# Mutating a nanobody against Blastocystis MPT-synthase sulfurylase

Target, MPT-synthase sulfurylase (ISS): MPTTISEELLQKMRQYATSFTKDLPPENVIHCEELWKLMSESEEYILLVDTRSDEEINVSRITGAISYSEYLERLDNENFPFVKTICYSTIGGRSCNVVKELIKKGVNAYSLEGGLIEWCNSEHGDLVDSKGNPTHLVHVFNPDYRPLFNSSYVCVY

Starting nanobody: EVQLVESGGGLVQPGGSLRLSCAASGRTYYIYASGWFRQAPGKGRELVASISNPGRSTYYPDSVEGRFTISRDNAKRMVYLQMNSLRAEDTAVYYCAAADQGFSGEDFSYWGQGTQVTVSS

Modelled complex:
Amino acid sequence: MPTTISEELLQKMRQYATSFTKDLPPENVIHCEELWKLMSESEEYILLVDTRSDEEINVSRITGAISYSEYLERLDNENFPFVKTICYSTIGGRSCNVVKELIKKGVNAYSLEGGLIEWCNSEHGDLVDSKGNPTHLVHVFNPDYRPLFNSSYVCVY
Amino acid sequence: EVQLVESGGGLVQPGGSLRLSCAASGRTYYIYASGWFRQAPGKGRELVASISNPGRSTYYPDSVEGRFTISRDNAKRMVYLQMNSLRAEDTAVYYCAAADQGFSGEDFSYWGQGTQVTVSS
């Protein structure tokens, strides 16, 4: 049976997530609604970067995402600093740190506010496994984050 | 999931022209490059045109340079191949293909079913 996240937990999660992005310029923070519009309505290519570990990514990722190590290889060869580069992690901590570094290099970079937690709870959030097949599995990074994912997801740690 | 469907193939006389179309469906925000390949009987698949998504850089091998033009209409999610001055050796099945941003360099991972182009007098 699907369960909604308690309002108290959701507020605490969002306060914690915001603490990471307060150090970024507001124009370098993107929310799930805007990301979905880029993914569904965009006429142009975007670069989606998963800043989590390989173990986490191999459970599931947002469709089309590459790892940060794969991104760095492309940055040296064919990376286009003006391409919208959208970084995410589980709650936004790691992606915020990555975006801080990318901004110094002149990259058009954004951190996804609230990471996979917000994405998985959003209307259009979905994930794929390492073969590109839809999945409801998600690596939660921290067992304390398990209650923050709606009940349709199977949380792995 | 990205799906690609080609159209516009057919029979044409030498010196004639054809325009192939490739319609993409699904979410395409992660497609780095689109291309056209062809395969003649008894030969391997040959890239005949590609276009990168950022910057719209194009590539053509010598065999078609100056005769073939790839273009893209992002609003319609379409990729086109304009083929002019067609020759008998252009006879082949033409495939639309797309490469995603996630993996090895120029690997095209999505393919259409192909459309036949026949150039004969």
């Amino acid at each position: 049976m699907p369960t909604t996240i308690s309002e108290e937990l959701l507020q605490k999660m969002r306060q914690y997530a915001t603490s990471f992005t307060k150090d970024l310029p507001p124009e370098n923070v993107i929310h799930c609604e805007e990301l979905w519009k880029l993914m569904s309505e965009s006429e142009e290519y975007i670069l989606l970067v998963d800043t989590r570990s390989d173990e986490e990514i191999n459970v599931s990722r947002i469709t089309g995402a590459i790892s940060y190590s794969e991104y760095l290889e492309r940055l040296d060869n064919e990376n286009f600093p003006f391409v919208k580069t959208i970084c995410y992690s589980t709650i936004g901590g790691r992606s915020c740190n990555v975006v801080k570094e990318l901004i110094k290099k002149g990259v058009n970079a954004y951190s996804l506010e609230g990471g996979l937690i917000e994405w998985c709870n959003s209307e259009h959030g979905d994930l794929v496994d390492s073969k590109g097949n839809p999945t409801h599995l998600v690596h939660v990074f921290n067992p304390d984050y398990r209650p923050l994912f709606n009940s349709s997801y199977v949380c792995v740690y | 999931e990205v799906q690609l469907v080609e159209s516009g193939g057919g029979l044409v006389q030498p010196g004639g022209s054809l325009r192939l179309s490739c319609a993409a469906s699904g979410r395409t925000y992660y497609i780095y490059a689109s291309g056209w390949f062809r395969q003649a009987p008894g030969k391997g698949r040959e890239l005949v045109a590609s276009i990168s998504n950022p910057g719209r850089s194009t590539y053509y091998p010598d065999s078609v340079e100056g005769r073939f033009t790839i273009s893209r209409d992002n609003a319609k999610r379409m990729v086109y191949l304009q083929m002019n001055s067609l020759r008998a050796e252009d006879t082949a099945v033409y495939y639309c293909a797309a490469a995603d941003q996630g993996f090895s360099g120029e690997d095209f991972s999505y393919w259409g079913q192909g459309t036949q182009v026949t150039v004969s007098s």

The site spans the target's helical Trp36 and Met39, its loop residues Glu43 to Ile46, and further loops around Thr63 and Phe80. All structures and outcomes here are modelled predictions, unverified by experiment. Numbering is sequential along each chain. Mutated residues are the binder's, their contacts are the target's, and the parent is the best design so far.

1. Would N53P and P54L strengthen the grip? In CDR2, Asn53 touches target Tyr45, and Pro54 touches Tyr45, Phe80 and Val83. No, the predicted grip weakens, and the parent stays. No reliable pose emerges, but moving a proline may distort the loop.

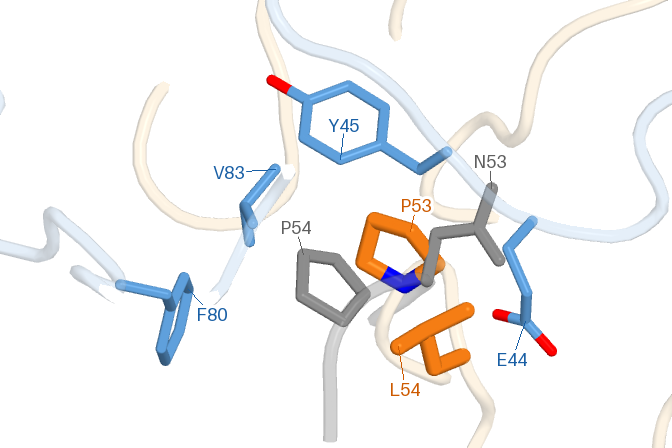
N53P and P54L on the parent's pose near target Tyr45 and Phe80, with old side chains gray, new ones orange and target residues blue. Each close-up shows one of several predicted models, with close polar atoms joined by dashes; the description keeps to bonds found in a majority of the models.

2. How do A99R and Q101T rate? In CDR3, Ala99 has no steady partner, while Gln101 hydrogen-bonds to target Tyr45, Gly64 and Arg74 and touches Ile66. Beneficial, the model predicts, and both carry forward. Thr101 keeps those partners except Gly64, and Arg99 finds none. The shorter, branched threonine may hold its bonds with less flexibility, though neither mutation is tested alone.

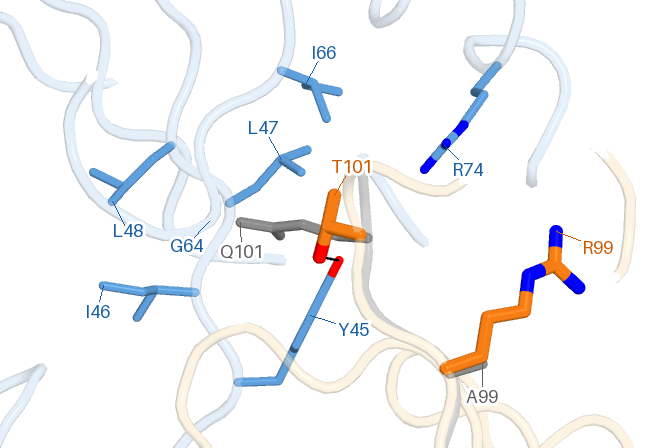
A99R and Q101T near target Tyr45, Ile66 and Arg74.

3. Can I make R27T and P54K without losing binding? CDR1's Arg27 lies against target Trp36 and forms a salt bridge with Asp126, while Pro54 meets Tyr45. No, predicted binding drops sharply, leaving no dependable pose. Threonine may be too short, and lysine may suit the aromatic patch poorly.

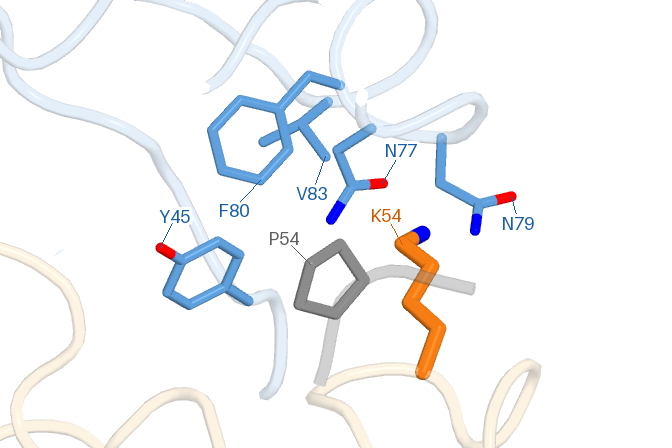
P54K on the parent's pose near target Tyr45 and Phe80.

4. Would Y29I and T101F tighten the grip? CDR1's Tyr29 nestles among target Met39, Ile46, Leu48 and Thr63, hydrogen-bonding to the Ile46 and Thr63 backbones. Thr101 bonds to Tyr45 and Arg74. No, the computed grip is far weaker and the placement uncertain. Both side chains lose a hydroxyl and change shape, so either could be responsible.

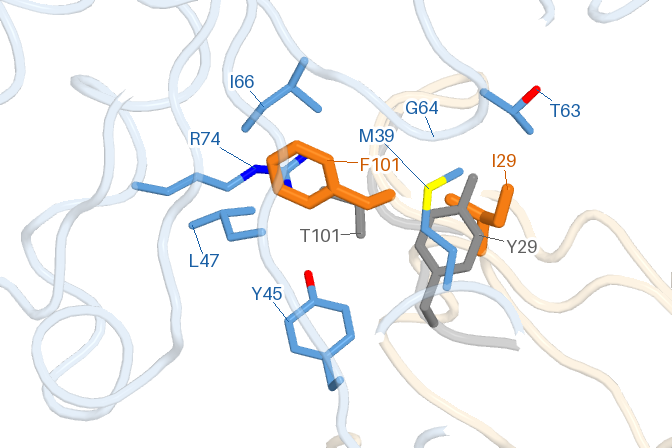
Y29I and T101F on the parent's pose near target Met39, Tyr45 and Thr63.

5. How do R27N and Y29M rate, replacing the arginine at target Trp36 and Asp126 and the tyrosine at Met39 and Ile46? Very harmful, by prediction, with no trustworthy contacts to inspect. Flexible methionine is hydrophobic but may poorly imitate tyrosine's flat ring and hydroxyl.

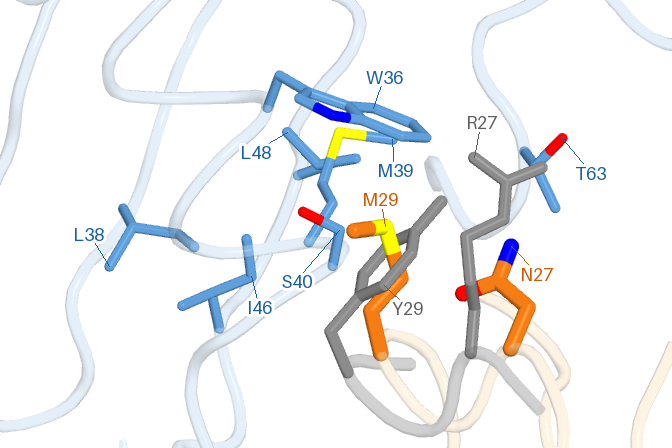
R27N and Y29M on the parent's pose near target Trp36, Met39 and Ile46.

6. Can I safely introduce I31Y and Y32E into CDR1? Ile31 only grazes target Tyr45, while Tyr32 rests against Tyr45 and Phe80. No, binding is expected to fall steeply, and the pose is unresolved. Glutamate removes aromatic packing and may repel target Glu78, while Tyr31 could crowd the loop.

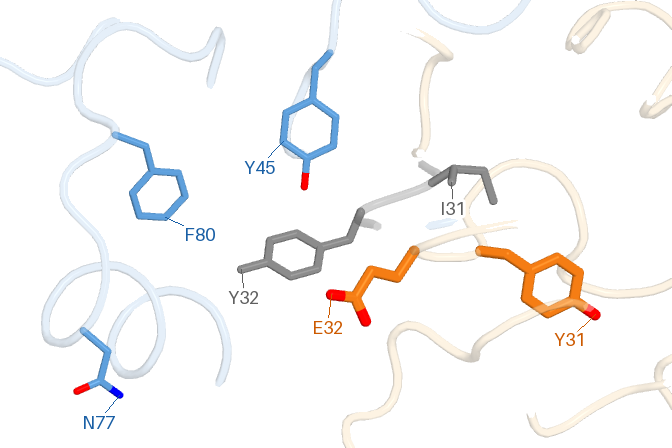
I31Y and Y32E near target Tyr45 and Phe80.

7. Would R27H and Y32F strengthen binding, given that Arg27 meets target Trp36 and Asp126, and Tyr32 meets Tyr45 and Phe80? No, predicted binding stays roughly level, and the parent remains. His27 touches Trp36 and Ser40, and Phe32 touches Glu78 and Phe80. The salt bridge and hydroxyl seem dispensable when rings preserve packing.

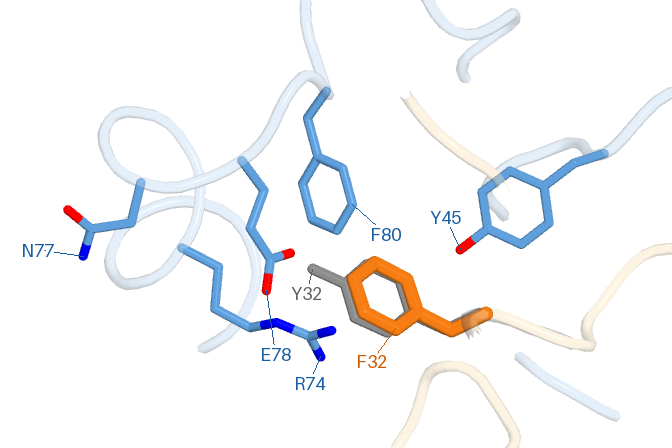
Y32F near target Tyr45, Glu78 and Phe80.

8. How do N53R and G55D rate, when Asn53 leans on target Tyr45 and Gly55 has no steady contact? Beneficial, as modelled, and both join the parent. Arg53 retains Tyr45 and hydrogen-bonds to the Glu43 backbone, while Asp55 reaches Phe80. Arginine's length and charge plausibly suit this acidic target loop, though either mutation could supply the gain.

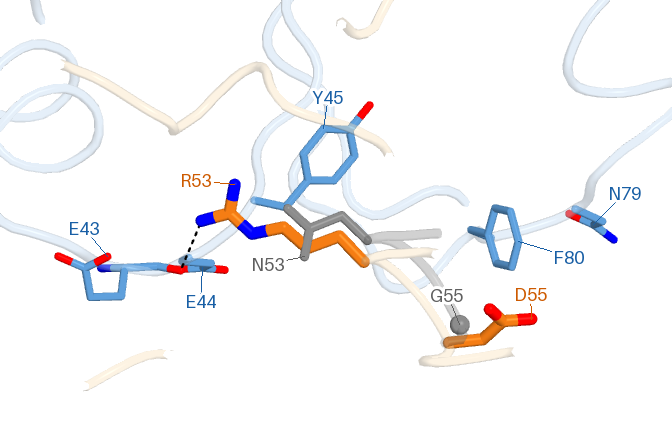
N53R and G55D near target Glu43, Tyr45 and Phe80.

9. Can I order Y32N with D55N and keep binding? Both old residues touch target Phe80, and Tyr32 also meets Tyr45 and hydrogen-bonds to Glu78. No, predicted binding falls greatly, and the binder cannot be placed reliably. Losing the ring seems likelier to matter than the subtler change at 55.

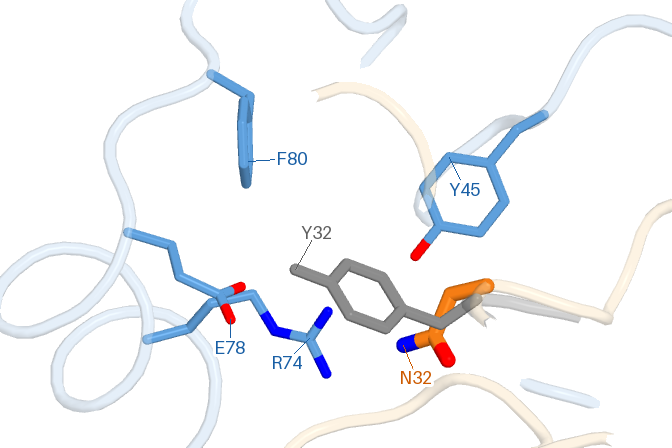
Y32N on the parent's pose near target Tyr45, Glu78 and Phe80.

10. Would I31Y with Y32N improve the grip? This moves tyrosine from its seat among target Tyr45, Glu78 and Phe80 to a position that merely brushes Tyr45. No, the modelled grip is much weaker, with no settled pose. A neighbouring ring apparently cannot replace the one at 32.

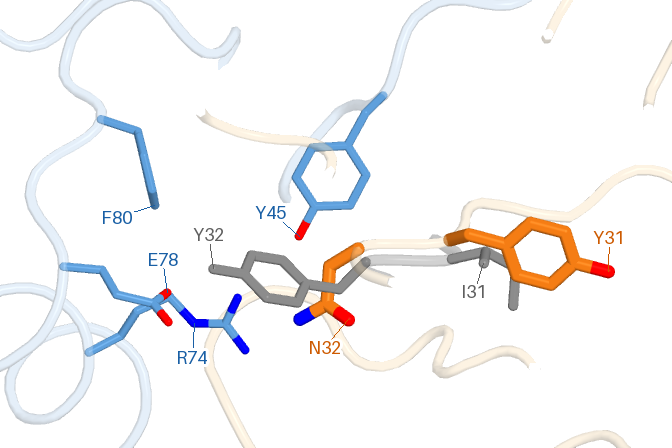
I31Y and Y32N on the parent's pose near target Tyr45 and Phe80.

11. How do Y29F and I31M rate? Tyr29 covers target Met39 and Ile46 and bonds to the Thr63 backbone, while Ile31 skims Tyr45. Very harmful, the model suggests, offering no credible pose. Tyr29's hydroxyl may matter, or Ile31 may support the loop's shape.

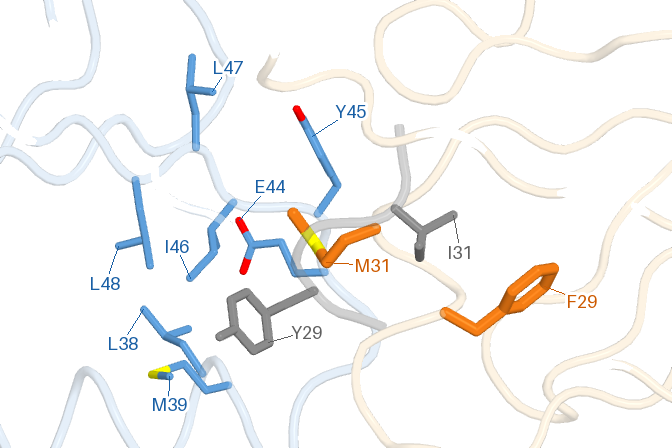
Y29F and I31M on the parent's pose near target Met39, Tyr45 and Ile46.

12. Can I make Y30F and R53E without cost? CDR1's Tyr30 lies over target Thr63 and Gly64, and Arg53 engages Glu43 and Tyr45. No, predicted binding is far poorer. The binder relocates, with Phe30 against Leu9, Lys12, Met13, Tyr16 and Leu148, and Glu53 hydrogen-bonded to Asn142. Repulsion from target Glu43 and Glu44 may disfavor the original site.

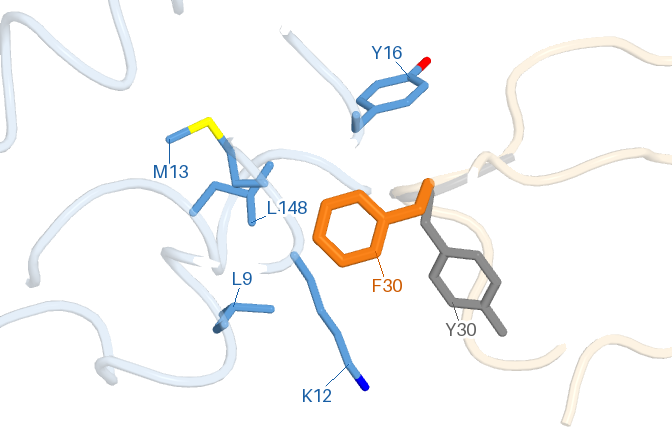
Y30F near target Leu9, Met13 and Tyr16, with the parent laid onto this design's pose.

13. Would Y29M and Y30M strengthen the hold that these tyrosines have on target Met39, Ile46, Thr63 and Gly64? No, the computed hold weakens greatly, and no clear pose forms. Two flexible chains probably cannot reproduce the rings' broad surfaces.

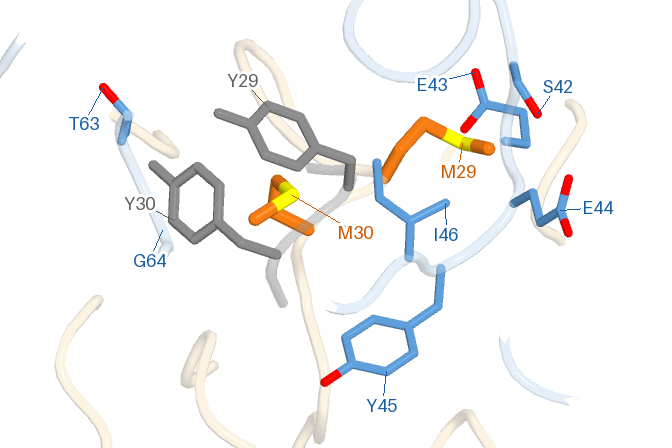
Y29M and Y30M on the parent's pose near target Ile46, Thr63 and Gly64.

14. How do F103S and E106D rate in CDR3, where Phe103 scarcely reaches target Arg74 and Glu106 has no steady partner? Beneficial, by prediction, and both are kept. Neither new residue makes lasting contact. Elsewhere, binder Arg99 gains a salt bridge to target Glu78, binder Tyr32 loses its hydrogen bond to that glutamate, and binder Pro54 reaches target Phe82. The benefit may be indirect, through loop repositioning.

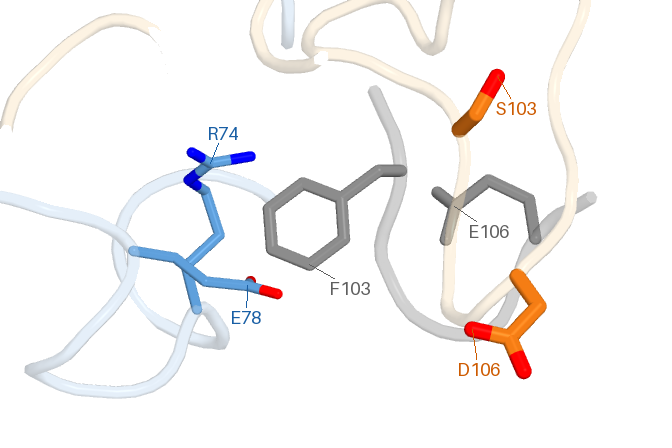
F103S and E106D with target Arg74 and Glu78.

15. Can I order R56G in CDR2 and D107T in CDR3, where neither old residue steadily touches the target? Yes, binding is predicted to hold about steady, though the parent is retained. Neither replacement makes steady contact. Binder Tyr32 regains its bond to target Glu78, binder Asp55 trades target Phe80 for Asn79, and binder Pro54 loses target Phe80 and Phe82. These shifts may roughly cancel.

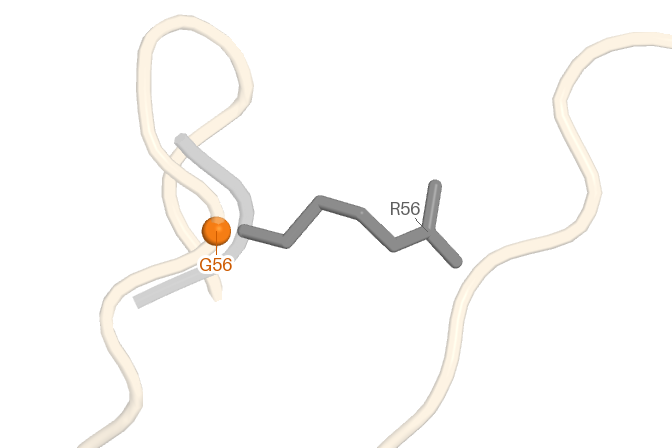
R56G, with no target residue close enough to draw.

The best is design 14, which carries N53R, G55D, A99R, Q101T, F103S and E106D and is predicted to bind far better than the start.

Final nanobody: EVQLVESGGGLVQPGGSLRLSCAASGRTYYIYASGWFRQAPGKGRELVASISRPDRSTYYPDSVEGRFTISRDNAKRMVYLQMNSLRAEDTAVYYCAARDTGSSGDDFSYWGQGTQVTVSS

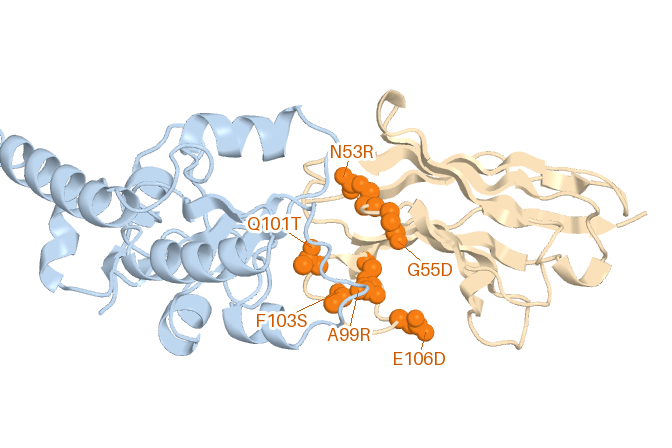
The final complex, with the target pale blue, the binder pale orange and side chains that differ from the start as orange spheres.

The predictions favor an aromatic CDR1: tyrosine at 29 against target Met39 and Ile46, tyrosine at 30 over Thr63 and Gly64, and tyrosine or phenylalanine at 32 beside Glu78. Binder position 27 accepts arginine or histidine against target Trp36. In CDR2, they favor arginine at 53 toward target Glu43, with proline at 54 and aspartate at 55 against Phe80. In CDR3, they favor compact, polar threonine at 101 bonding to target Tyr45 and arginine at 99 pairing with Glu78, supported by serine at 103 and aspartate at 106.

They disfavor replacing binder Tyr29, Tyr30, Ile31 or Pro54, removing the ring at 32, and placing an acid at 53 or a bulky hydrophobe at 101. Because every mutation comes paired with another, each single-position preference remains an inference.